Target, a thioredoxin-like fold domain-containing protein from Eubacteriales: MEIKLLGAKGCKVCQGLEQTLFDVLAELGVAAAVDKIDGVDDMVRYDVFALPGLVVNGQVKVSGRVPSKHEIAIWIKDASNAVG

Starting nanobody (VHH): QVQLVESGGGLVQAGGSLRLSCAVSGRTFSYYLIGWFRQAPGKEREFVAGINWRDGSTYVADSAKGRFTISRDNAKNSVYLQMDSLKPEDTALYYCAAQPFLIADRGLGEEIVDYWGQGTQVTVSS

The two are predicted to dock like this:
């Protein structure tokens, strides 16, 4: 599982999202490669116009808002089960 | 890459008006909040106003509300700062800046700015 956190330098809400993501991964016992990406290049790649952003296995789950812990857990569970 | 070129600075009497222009070019400028910071002598550089290029939403610092208006011209790829009712305390070097749009963090400080212009001087005499 590959996860990208799209953010910017000094973004406090991005730091909070990162913490929540790691808490969920730990609670679910899920291993994921998490990349924290600052800058516009990945915004362009995923056509994201507002930060923070969360991308799971190449799919944009959110941009321009902070998702709830529950939403993140659903996305991680779905991604863990999707390959079969 | 984004390039920013400011113009329109100068000397004006208190109560007067100026319009600053920022010509924007490059491949990725539409992914930015484009706007203005200023730095007065002995002070830190501070946000003045910005416009999200994609949706046109505007953001204006409390010190400038009611006096300064930010706008854009999509045909000319330009951002304008209309400054009215100028005061001596508005005297500063004004910089055009491009930063990623960050919705909840009020990340309007200079730390997240990816590109700066060279600056244009505004001097307001009493």

The site on the target comprised helical residues Val13, Val40, Met43 and Val44, and loop residues Ala8 to Cys11, Asp47 to Pro52, and Gly64 to Val66. Numbering runs sequentially along each chain, without an antibody scheme. The structures were modeled, and every effect on binding is a prediction drawn from them.

## Variant 1: F101A

Phe101, in the binder's CDR3, had no assignable contacts because the starting nanobody could not be placed reliably on the target. Replacing it with alanine was computed to be favorable, and this variant became the running best. Ala101 formed a main-chain hydrogen bond with the backbone of target Leu51. Removing the bulky ring probably let the backbones approach each other.

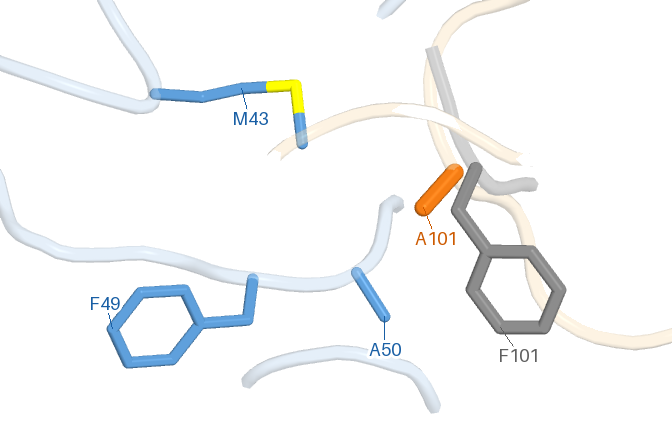
F101A beside target Met43, Phe49 and Ala50, with the old side chain gray, the new one orange and target residues blue. In every panel, a dashed line is a polar contact in that particular model; the description keeps to bonds found in a majority of the models.

## Variant 2: A101G

Glycine replaced Ala101, the backbone partner of target Leu51. By the model, this variant was less likely to bind. Gly101 lost the hydrogen bond and only grazed target Met43 and Phe49. Binder Pro100 and Ile103 lost contact with target Ala8 and Pro52, respectively, although binder Arg54 gained a salt bridge to target Asp47. Glycine may have left the loop too flexible.

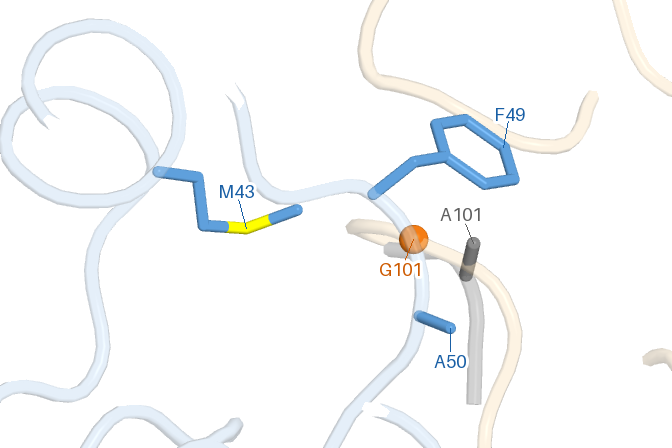
A101G with target Met43, Phe49 and Ala50.

## Variant 3: I112M

Ile112 of CDR3 rested against target Gly10. The methionine variant was superior by the score and became the running best. Met112 touched both Gly10 and Cys11, suggesting that its longer, unbranched side chain reached farther along this target loop.

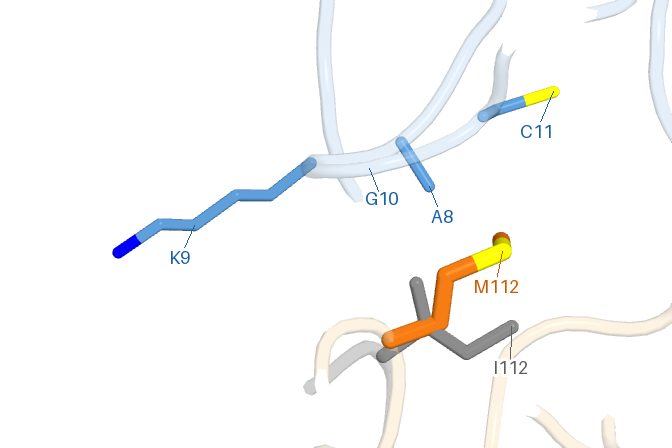
I112M against target Ala8, Lys9, Gly10 and Cys11.

## Variant 4: M112Q

Met112, lying against target Gly10 and Cys11, was changed to glutamine. This was computed to be unfavorable. Gln112 traded those nonpolar contacts for a hydrogen bond to the Gly10 backbone. Since the two side chains are similar in length, the patch seemed to prefer a hydrophobic partner.

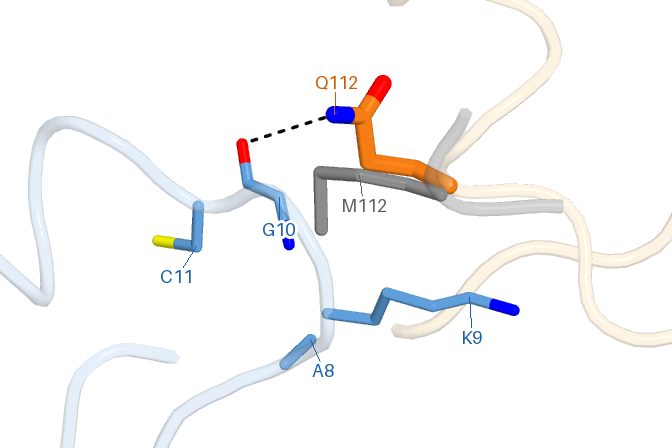
M112Q with target Ala8, Lys9, Gly10 and Cys11.

## Variant 5: T28P

In CDR1, Thr28 leaned on target Val40 and Val44. Proline left the score essentially unchanged, so threonine stayed. Pro28 touched the same valines, which suggests that a compact nonpolar surface sufficed and the hydroxyl mattered little.

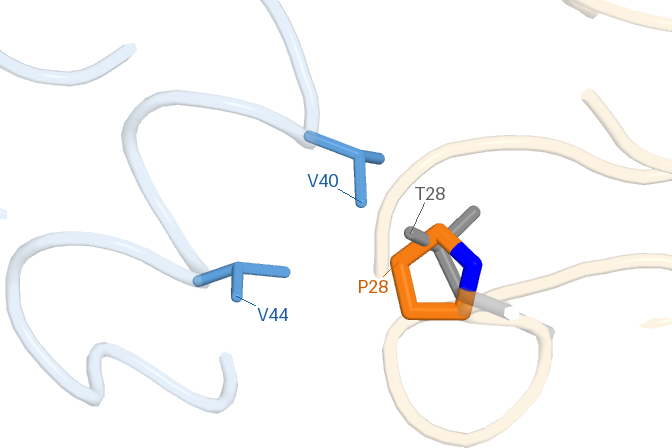
T28P beside target Val40 and Val44.

## Variant 6: L102M

Leu102 of CDR3 sat against target Leu51. With methionine here, the nanobody was far less likely to bind, by the model, and had no dependable placement. Both residues are hydrophobic, so leucine's branched shape may have been what mattered.

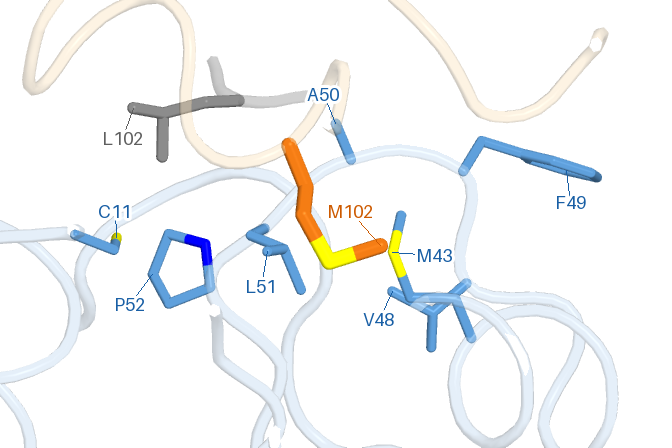
L102M laid onto the earlier design's pose, with target Phe49, Ala50, Leu51 and Pro52 among the residues shown.

## Variant 7: Y31R

Tyr31 of CDR1 lay across target Val40, Met43, Val44, Val48 and Phe49 and hydrogen-bonded to Asp47. Arginine in its place was inferior by the score. Arg31 kept the nonpolar contacts except with Val48, hydrogen-bonded to that residue's backbone, and formed a salt bridge with Asp47. These polar interactions apparently could not make up for the aromatic ring.

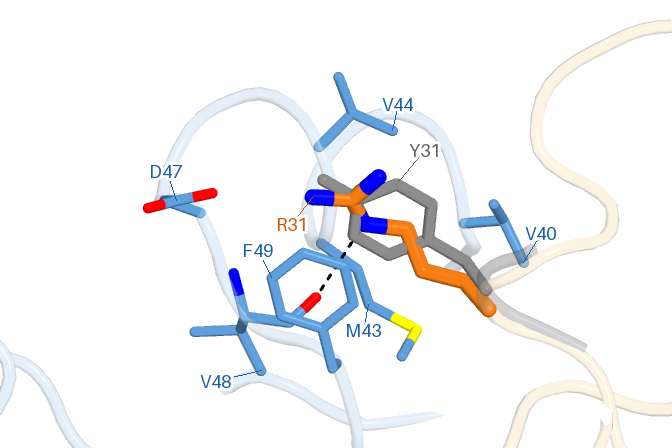
Y31R among target Val40, Met43, Val44, Asp47, Val48 and Phe49.

## Variant 8: Y31V

Valine was tried in place of Tyr31, which spanned that hydrophobic patch and reached target Asp47. The replacement was computed to be strongly unfavorable. Val31 still touched target Val40, Met43, Val44 and Phe49 but missed Asp47 and Val48, and binder Pro100 lost target Ala8. Valine probably offered too little surface, and it had no polar tip.

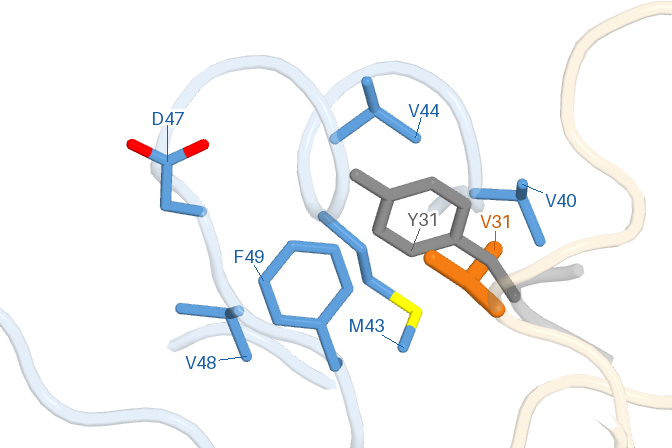
Y31V with target Val40, Met43, Val44, Asp47, Val48 and Phe49.

## Variant 9: Y31S

Serine replaced Tyr31, whose ring covered the patch around target Met43. The model rated this variant much less likely to bind and found no reliable arrangement for the complex. A hydroxyl on so short a side chain presumably could neither cover the patch nor reach target Asp47.

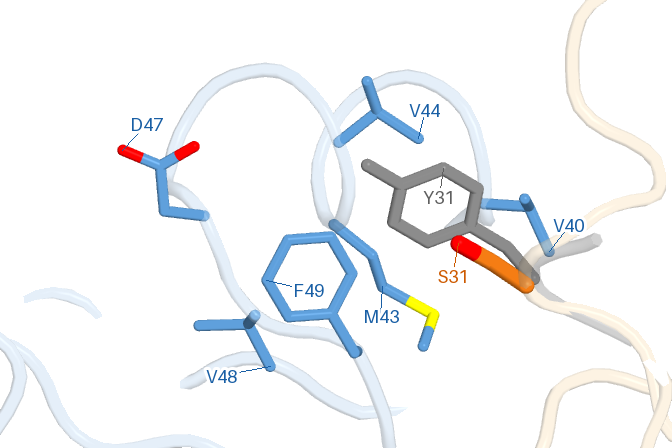
Y31S near target Val40, Met43, Val44, Asp47, Val48 and Phe49.

## Variant 10: Y31L

Leucine took the place of Tyr31 and its nonpolar and polar contacts with the target. The variant was far inferior by the score, and its position on the target was uncertain. Hydrophobic bulk alone seemed insufficient here.

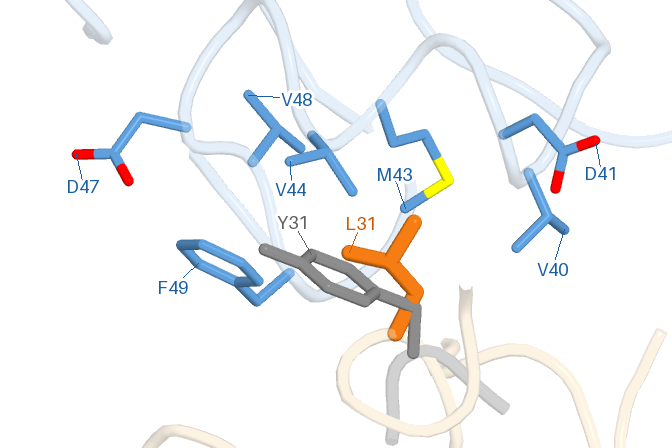
Y31L with nearby target residues, including Val40, Met43, Val44, Asp47 and Phe49.

## Variant 11: D114E

Asp114 of CDR3 only brushed target Val40. Glutamate was computed to be about neutral and was not kept. Glu114 made the same glancing contact, consistent with a position at the edge of the interface.

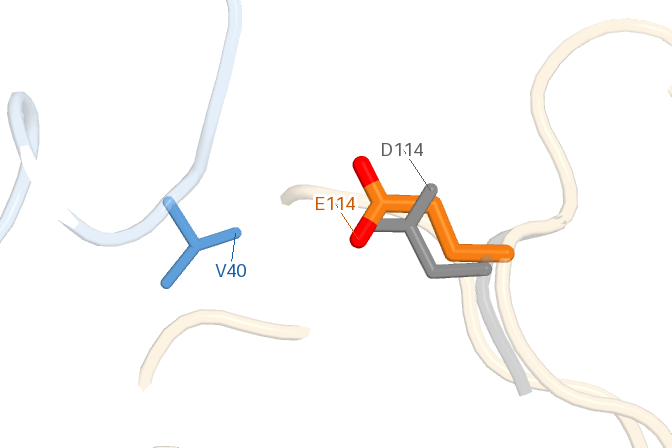
D114E beside target Val40.

## Variant 12: Y31Q

Tyr31, bridging the target's hydrophobic patch and Asp47, was changed to glutamine. By the model, binding became less likely. Gln31 touched target Val40, Met43, Val44 and Phe49 and hydrogen-bonded to the Val48 backbone, but lost Asp47. Binder Ser30 gained contact with target Phe49. As with arginine, a long side chain with a polar end appeared to substitute only partly for tyrosine.

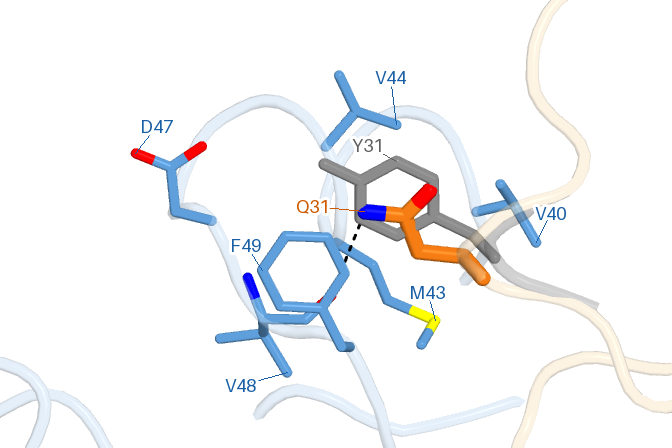
Y31Q among target Val40, Met43, Val44, Asp47, Val48 and Phe49.

## Variant 13: Y31M

Methionine replaced Tyr31, the hydrogen-bond partner of target Asp47. This was computed to be highly unfavorable, and the model could not settle on a binding mode. Methionine has length but no strongly polar end, which may explain why it fared worse than glutamine or arginine.

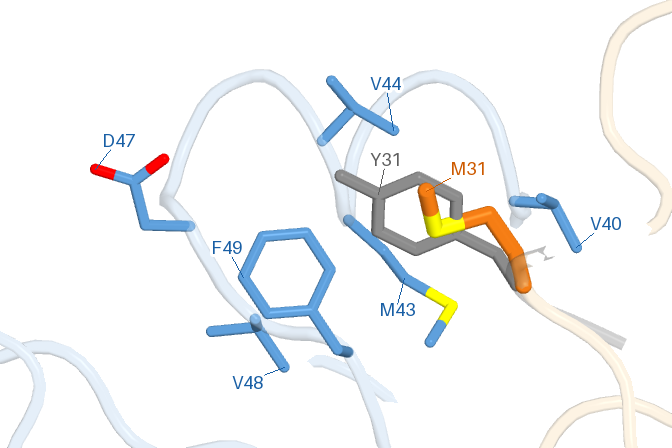
Y31M with target Val40, Met43, Val44, Asp47, Val48 and Phe49.

## Variant 14: R54N

Arg54 of CDR2 rested on target Phe49. The asparagine variant scored about the same, so arginine remained. Asn54 kept the Phe49 contact, suggesting that neither length nor positive charge was essential.

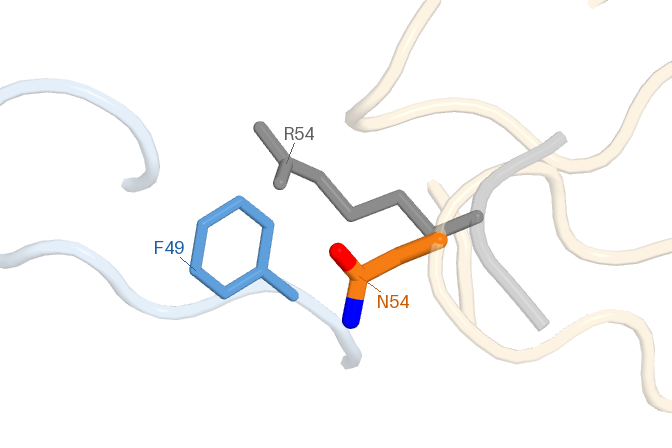
R54N beside target Phe49.

## Variant 15: I103L

Ile103 of CDR3 made a backbone hydrogen bond with target Leu51 and contacted Gly64 and Arg65. Its isomer leucine was greatly inferior by the score, and no trustworthy placement emerged. Isoleucine's beta branch favors an extended backbone, which may have supported the pairing with Leu51.

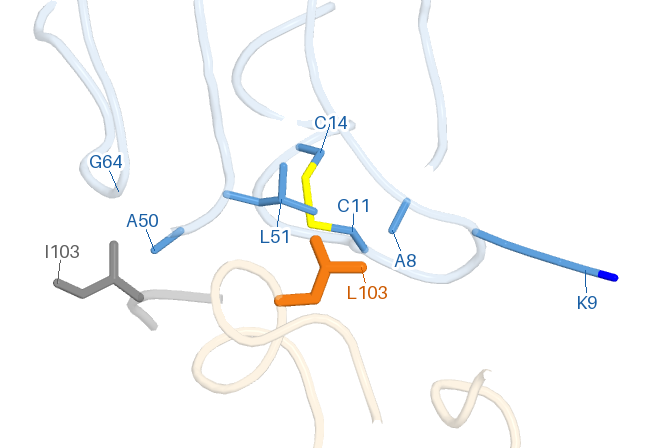
I103L laid onto the earlier design's pose, with target Cys11, Ala50, Leu51 and Gly64 among the residues shown.

## Variant 16: L33A

Leu33 of CDR1 had no consistent contact with the target. The alanine variant was more likely to bind, by the model, and became the running best. Ala33 had no consistent contact either, so the contacts did not explain the gain. An indirect effect on the binder's loops is possible.

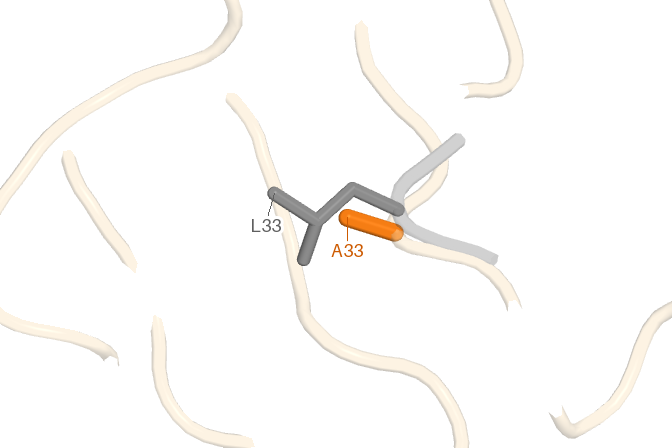
L33A, with no target residue close enough to be drawn.

## The resulting design

The overall best design carried L33A/F101A/I112M: QVQLVESGGGLVQAGGSLRLSCAVSGRTFSYYAIGWFRQAPGKEREFVAGINWRDGSTYVADSAKGRFTISRDNAKNSVYLQMDSLKPEDTALYYCAAQPALIADRGLGEEMVDYWGQGTQVTVSS

It was far superior to the start by the score, although its predicted interface was only moderately confident.

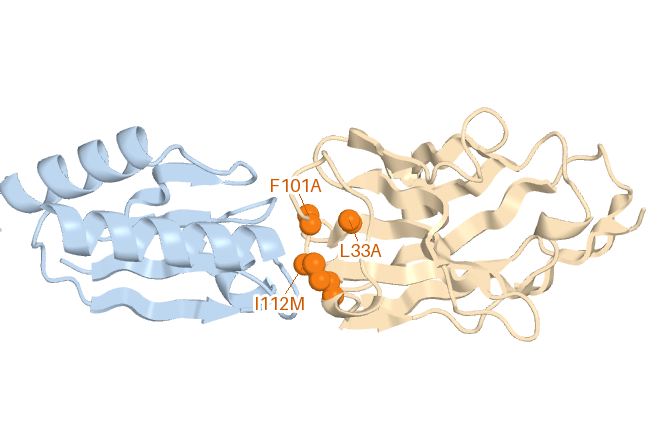
The whole final complex, with the target pale blue, the binder pale orange and side chains that differ from the start as orange spheres.

## What this target wants

The predictions favored a CDR3 that pairs its backbone with target Leu51 through binder positions 101 and 103. Position 101 did best with alanine, which also touched target Ala50 in the final model, and worse with bulky phenylalanine or flexible glycine. Leu102 and Ile103 appeared to need their particular branched shapes, since conservative replacements carried large predicted penalties.

The other anchor was binder Tyr31, with its ring on the target's hydrophobic patch and its hydrogen bond to Asp47. Long polar replacements were computed to be unfavorable, and small or purely nonpolar ones much more so. Against target Gly10 and Cys11, the model preferred long, hydrophobic methionine at binder position 112. It also preferred alanine to leucine at position 33, away from direct contact.

Binder positions 28, 54 and 114 tolerated the replacements tried, while Tyr32, Pro100 and Glu111 touched the target but went untested. Overall, the predictions favored preserving the backbone pairing and nonpolar fit, and avoiding trades of either for a new side-chain hydrogen bond or salt bridge.